Client: The target is a bacterial acyl-CoA transferase. Where does the 69-residue minibinder sit on it?

Target sequence: MSSRREAILGALFQTLDNALDANVRRNEVLPEKVLAAGLVILRDGDPGEPDVTLNPRTEFYAHRVEIEVYVPRDPTGGGEAALDTLLGSIGAALRIDPSLGGLAENLTPSAPETGALAIEGAAPVLTARLVVTVEYLVSDPLSD

Starting binder: SVDDFTAAQLRAMIYPLFILLRDKRAKAKAGQDPRKDATGLSIEETLAILSILAGRYWRLEDEERRRNQ

Modelled complex:
Amino acid sequence: MSSRREAILGALFQTLDNALDANVRRNEVLPEKVLAAGLVILRDGDPGEPDVTLNPRTEFYAHRVEIEVYVPRDPTGGGEAALDTLLGSIGAALRIDPSLGGLAENLTPSAPETGALAIEGAAPVLTARLVVTVEYLVSDPLSD
Amino acid sequence: SVDDFTAAQLRAMIYPLFILLRDKRAKAKAGQDPRKDATGLSIEETLAILSILAGRYWRLEDEERRRNQ
């Protein structure tokens, strides 16, 4: 059996992978080349400190998961619309089932922080990063 | 009685109470009165309610897990 934390991260990965045309990876390093469809990297992130009750022990996490987004920049400029389209698709994917099949209480995406990345020997890349806060209940930090 | 609620109903009460607890603790850390909201509950009262609801919830979950083994 997987922990609740791992089941949530797996479900979130699968949700993104099923919904997006972009390449979706989990906890991987940025490859040398980003293809035209774009790249999305899910980072397990930080469960943070839970709110805890006792008798019986119950832990409530607001787990900060990170989503990194990369799209190639057109050499003539542009790519912002492609980045925005991919971000919109991510938002739509997360709205399909905010409970992740009953594993979570809620999902809350942040507004993205956008930027650009120069890669030596490659076309420039537009970037975005957002946090998805996943709220879930467990009896202890490692339980299912 | 809490024994009359389903697991789904218990989760629906537990989640908002944890949100309330978090908000009350943030108020206390900022030097504000944690009781000053629509509920009027103290942090201690919120924890007591959560303990009762969570106790029933986990018993139902344990019963469900045993049934699925």

Consultant: Its two helices lie against a set of target strands and the adjoining loops. All structures and binding outcomes here are computed, not measured.

Client: What does F18K do to the strength of the complex?

Consultant: It is predicted to weaken it relative to the reference, meaning the best design so far, here the starting one. F18, on helix 1, rests against target D51, T53, T58, F60 and L137. Lysine forms a salt bridge with D51 but loses T53, T58 and L137, and the binder shifts. A charge pair apparently cannot replace the ring's broad packing.

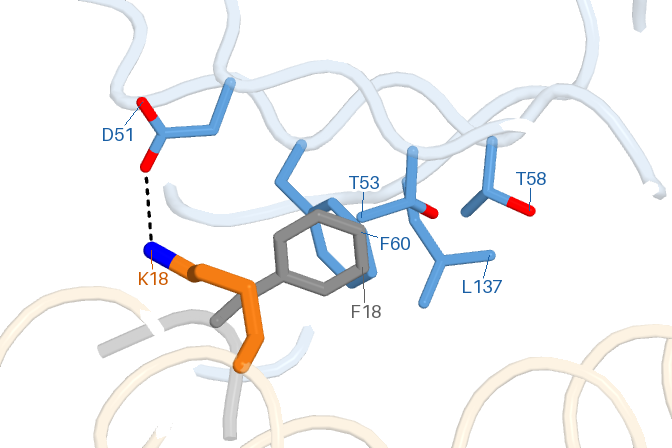
F18K beside target D51, T53, T58, F60 and L137, with the old side chain gray, the new one orange and target residues blue. Here and below, any dashes link polar atoms that lie close in one sampled model; the description keeps to bonds found in a majority of the models.

Client: What does R25N do to affinity for the target?

Consultant: It raises predicted affinity, and this design becomes the reference. On helix 1, R25 forms a salt bridge with target D51, which asparagine only grazes. These contacts don't explain the gain.

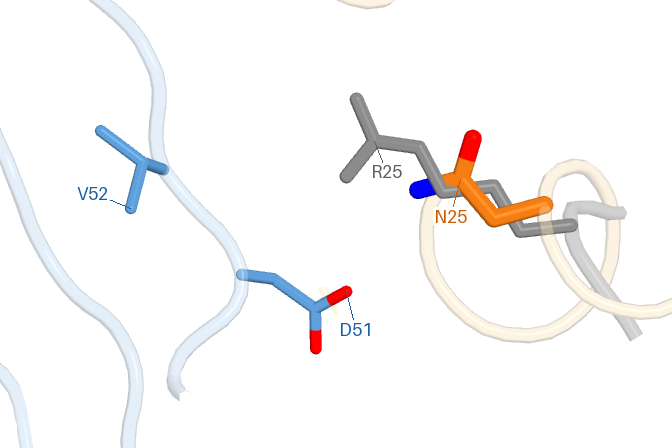
R25N beside target D51 and V52.

Client: What happens to affinity when F18I is introduced?

Consultant: Predicted affinity falls sharply. The binder can no longer be placed reliably, so its new contacts are unknown. Isoleucine is hydrophobic too, which suggests that the ring's size and shape matter.

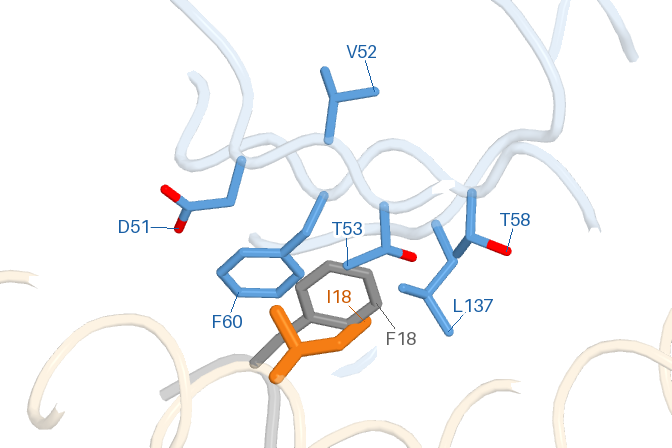
F18I amid target D51, T53, T58, F60 and L137.

Client: Can F18K+W58T be regarded as beneficial for engaging the target?

Consultant: No, it is predicted to be highly detrimental, with no dependable binding arrangement. Besides F18, it removes W58 of helix 2, which hydrogen-bonds to target T58 and lies against V138 and S139. Each helix probably loses an anchor.

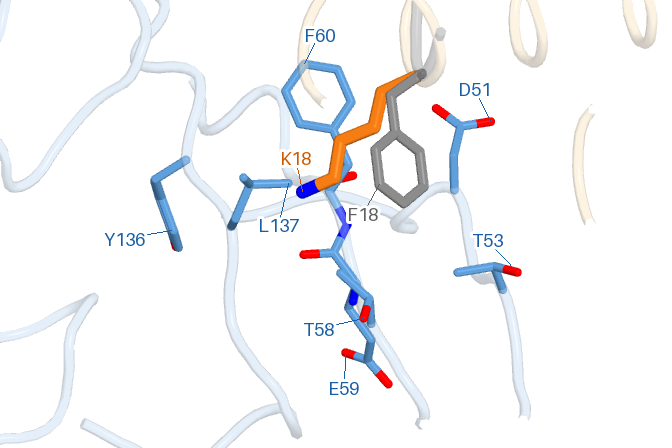
F18K, overlaid on the earlier design's pose, near target D51, T53, T58, F60 and L137.

Client: What does W58T alone do to the strength of the complex?

Consultant: It greatly weakens the modelled complex. Threonine only brushes target P56 and S139, and the hydrogen bond to target T58 is gone. It seems too small to span strand and loop as tryptophan does.

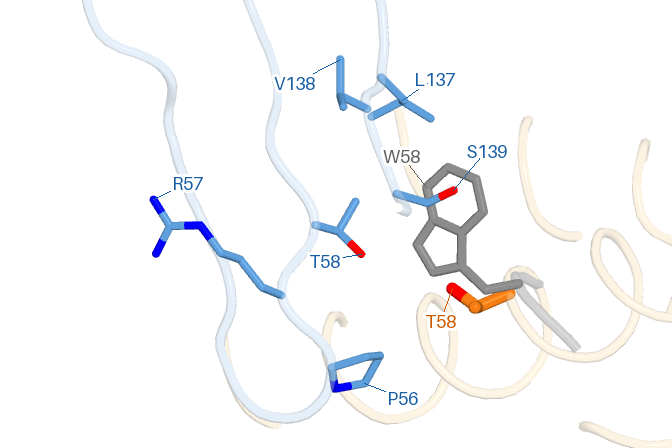
W58T near target P56, T58, V138 and S139.

Client: What does R22K+L50A do to affinity?

Consultant: It reduces predicted affinity steeply. On helix 1, R22 touches target D51 and forms a salt bridge with E135; lysine pairs with D51 instead. On helix 2, alanine scarcely reaches target T53, where L50 packs. Either loss could be responsible.

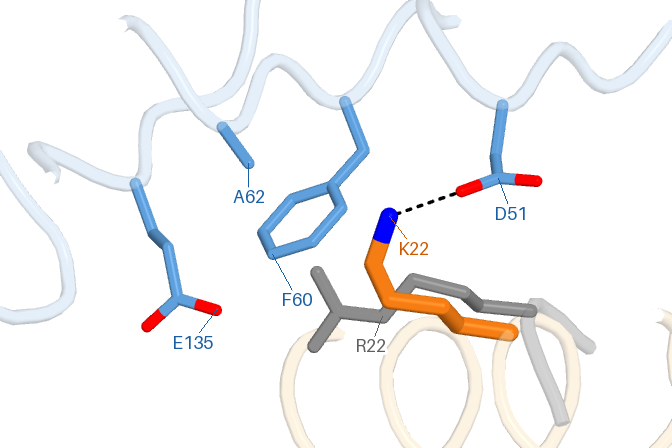
R22K near target D51, F60, A62 and E135.

Client: What happens to affinity with S51Y?

Consultant: Computed affinity falls a long way, and no reliable placement emerges. Binder S51, on helix 2, hydrogen-bonds to the backbone of target L54 and N55. Tyrosine is probably too bulky for such a close approach to that loop.

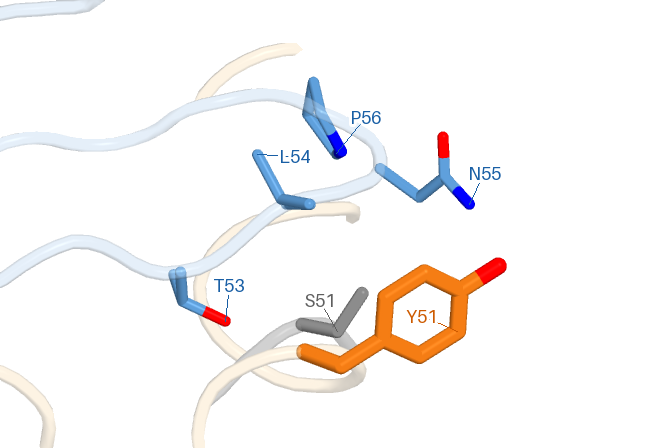
S51Y beside target T53, L54, N55 and P56.

Client: Is R22N beneficial for engaging the target?

Consultant: No, it is predicted to be detrimental. Asparagine hydrogen-bonds to target D51 but gives up the salt bridge to E135. New hydrogen bonds, from binder N25 to target D51 and binder S51 to target T53, don't compensate. Lysine also misses E135, so arginine's reach may be what counts.

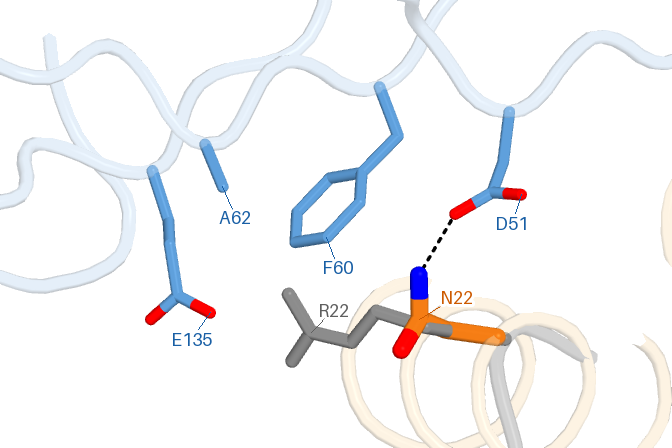
R22N near target D51, F60, A62 and E135.

Client: What does I19P+L47R do to the strength of the complex?

Consultant: It weakens the predicted complex. Binder I19, on helix 1, leans on target F60, and binder L47, on helix 2, on target T53; neither replacement keeps a lasting contact. Binder R11 also loses its salt bridge to target E105. Proline can distort a helix, though the swaps' effects can't be separated here.

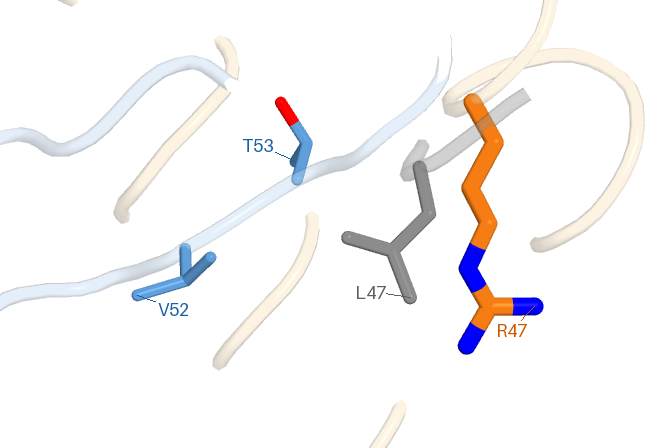
L47R beside target V52 and T53.

Client: What does L50I+E61V do to affinity?

Consultant: It raises predicted affinity, so both helix 2 swaps join R25N in the reference. Isoleucine meets target T53 as leucine does, while position 61 has no stable target contact before or after. Binder R11 gains a hydrogen bond to the backbone of target A104, and binder R65 nears the similarly charged target R4. The contacts don't single out either swap.

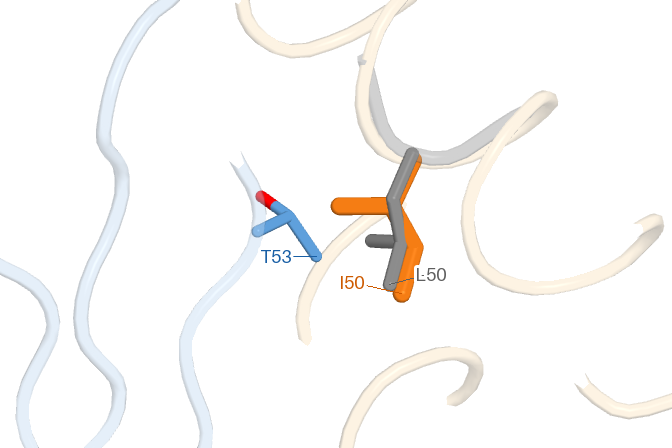
L50I beside target T53.

Client: What happens to affinity when Y15F+F18I is introduced?

Consultant: Expected affinity drops sharply. At position 15 on helix 1, phenylalanine still lies against target F60, E105 and E135, but lacks the hydroxyl that bonds to E135. Binder I18 keeps target D51 and F60 but loses T53, T58 and L137. F18I is very damaging alone in the earlier design, so the cost of Y15F is unclear.

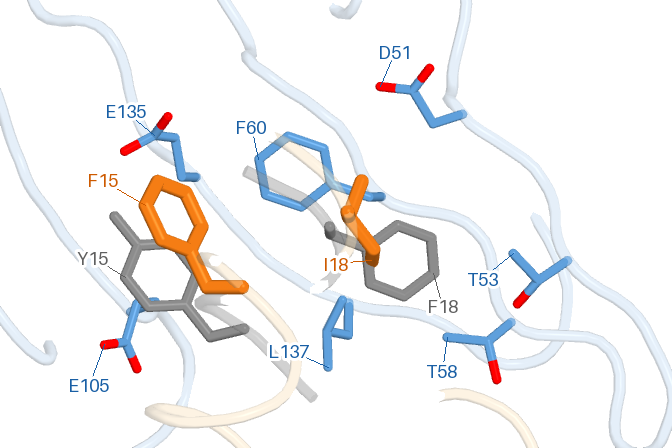
Y15F+F18I with target D51, T53, T58, F60, E105, E135 and L137.

Client: Can I19Y+S51Y be regarded as beneficial?

Consultant: No, it is predicted to be very detrimental. Binder Y19 keeps target F60 and adds a hydrogen bond to E135. However, binder Y51 presses against target L54 without serine's backbone hydrogen bond, and binder R11 loses its bonds to target G102 and A104. S51Y is the likelier cause, given its result alone.

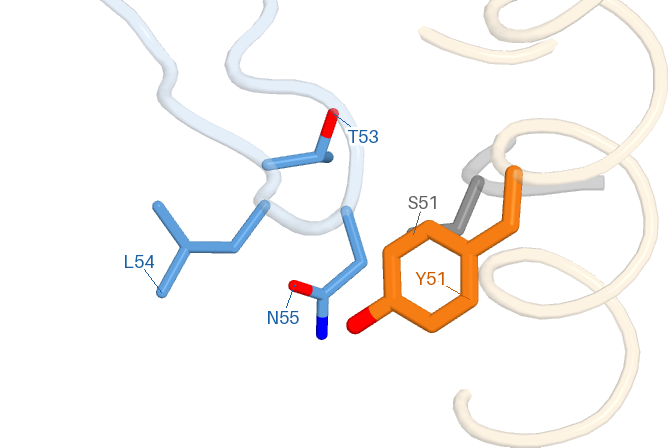
S51Y beside target T53, L54 and N55.

Client: What does N25K do to the strength of the complex?

Consultant: Nothing notable in the prediction, so the reference keeps N25. Lysine turns a glancing contact with target D51 into a salt bridge. As with arginine, that pairing seems to bring no net benefit, perhaps because water already satisfies both charges.

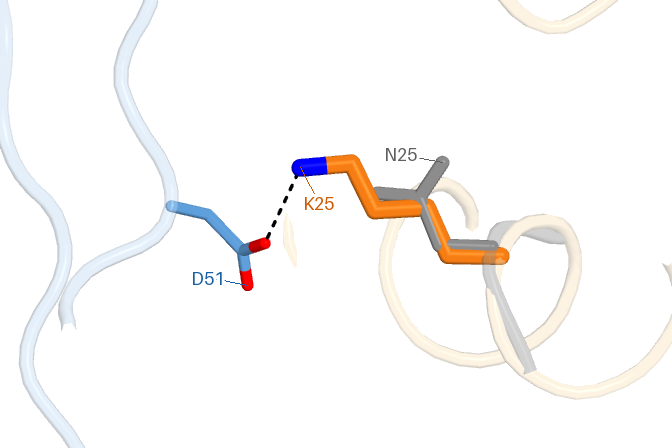
N25K beside target D51.

Client: What does I50N+R65K do to affinity?

Consultant: It reduces modelled affinity. Asparagine still touches target T53, but offers a more polar surface than isoleucine. Near the end of helix 2, lysine keeps the salt bridge to target D144 but lacks arginine's hydrogen bond to that residue's backbone. Both changes may contribute.

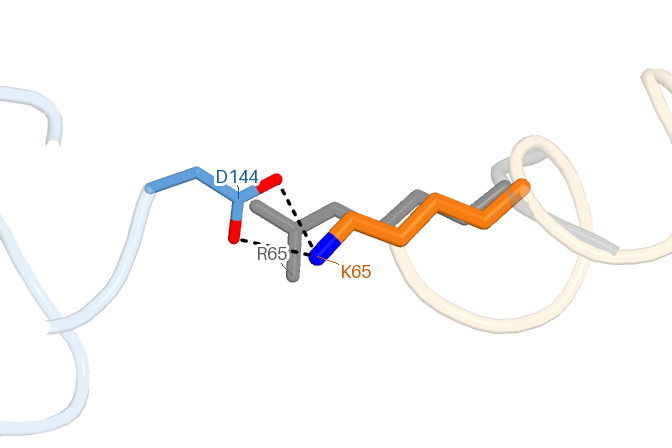
R65K beside target D144.

Client: What happens to affinity with A54I?

Consultant: Predicted affinity falls. Binder A54, on helix 2, only skims target P56 and T58. Isoleucine packs against both, but binder I14 on helix 1 loses contact with target L137. The extra bulk may nudge that helix out of place.

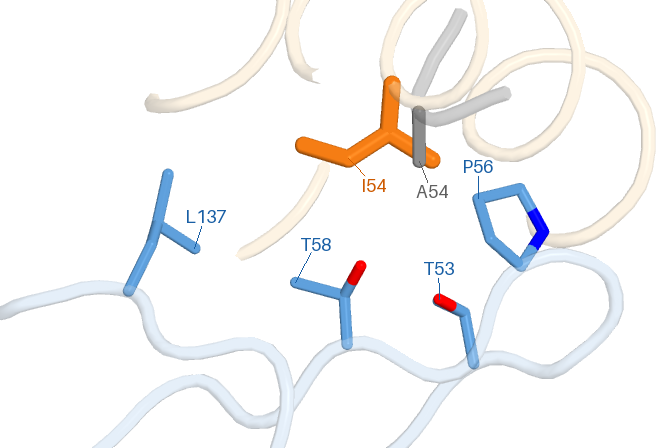
A54I near target T53, P56, T58 and L137.

Client: Is I19V+L47I beneficial for engaging the target?

Consultant: Yes, it is predicted to be, and both swaps enter the reference. Valine keeps the contact with target F60, and isoleucine the one with target T53. A subtly better fit is plausible, but the unchanged partners neither explain the gain nor show which swap supplies it.

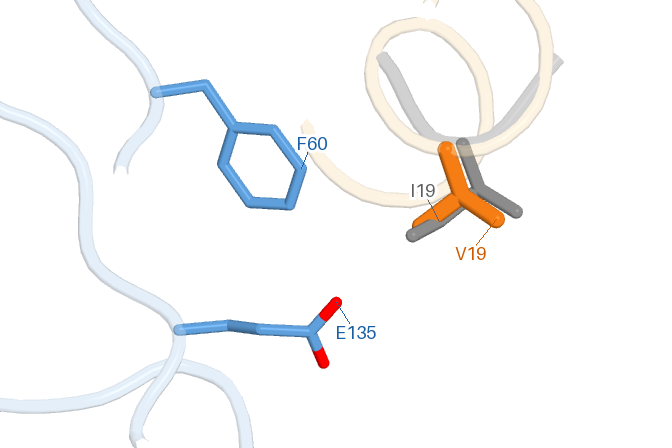
I19V near target F60 and E135.

Client: What does I14V+R65I do to the strength of the complex?

Consultant: It weakens the computed complex. Valine still reaches target L137, but binder I65 loses arginine's salt bridge and backbone hydrogen bond to target D144. Binder R11 also lets go of target A104. Losing D144 is a likely cause, though neither swap appears alone.

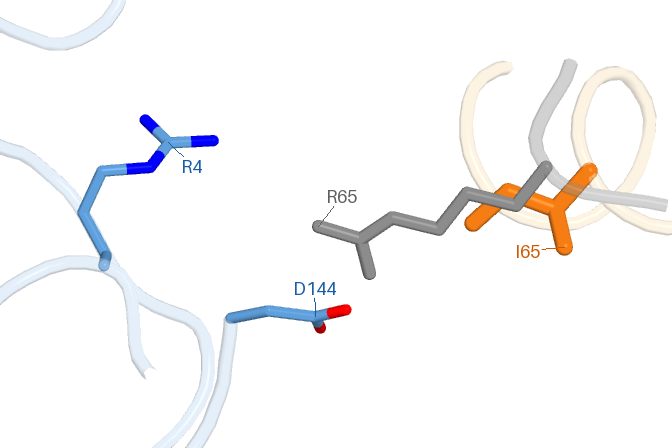
R65I near target R4 and D144.

Client: Which design is best overall?

Consultant: The one carrying I19V+R25N+L47I+L50I+E61V. It is predicted to bind far better than the start, and its interface is modelled with confidence.

Its sequence: SVDDFTAAQLRAMIYPLFVLLRDKNAKAKAGQDPRKDATGLSIEETIAIISILAGRYWRLVDEERRRNQ

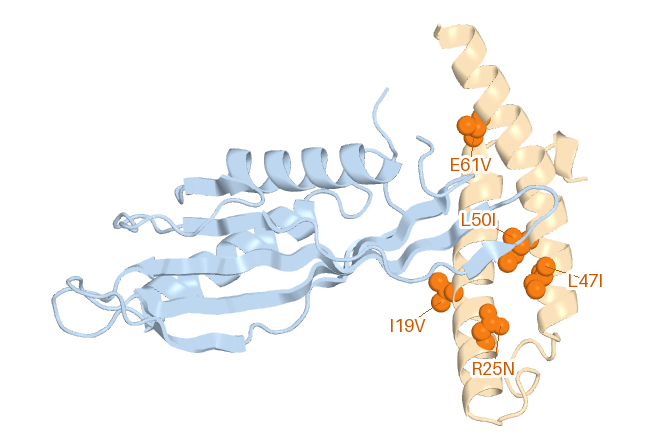
The whole final complex, with the target pale blue, the binder pale orange and side chains that differ from the start as orange spheres.

Client: What does this target want from a binder?

Consultant: The predictions favor a large aromatic on each helix: F18 across the target's strands around T53, F60 and L137, and W58 against target P56, T58, V138 and S139. Beside the target loop from L54 to P56, they favor small binder residues, with S51 bonding to the backbone and A54 adding little bulk.

Arginine is preferred at binder positions 22 and 65, reaching target E135 and D144, though the evidence for 65 comes from paired swaps. Paired swaps also support branched hydrophobic residues: V19 on target F60, and I47 and I50 on target T53. Binder R11, I14 and Y15 engage target E105, L137 and E135 respectively, but their individual worth is unresolved.

The predictions argue against shrinking the aromatics, enlarging binder positions 51 or 54, or shortening R22. At position 25, they rate asparagine above arginine and about level with lysine, so a salt bridge there to target D51 appears unnecessary.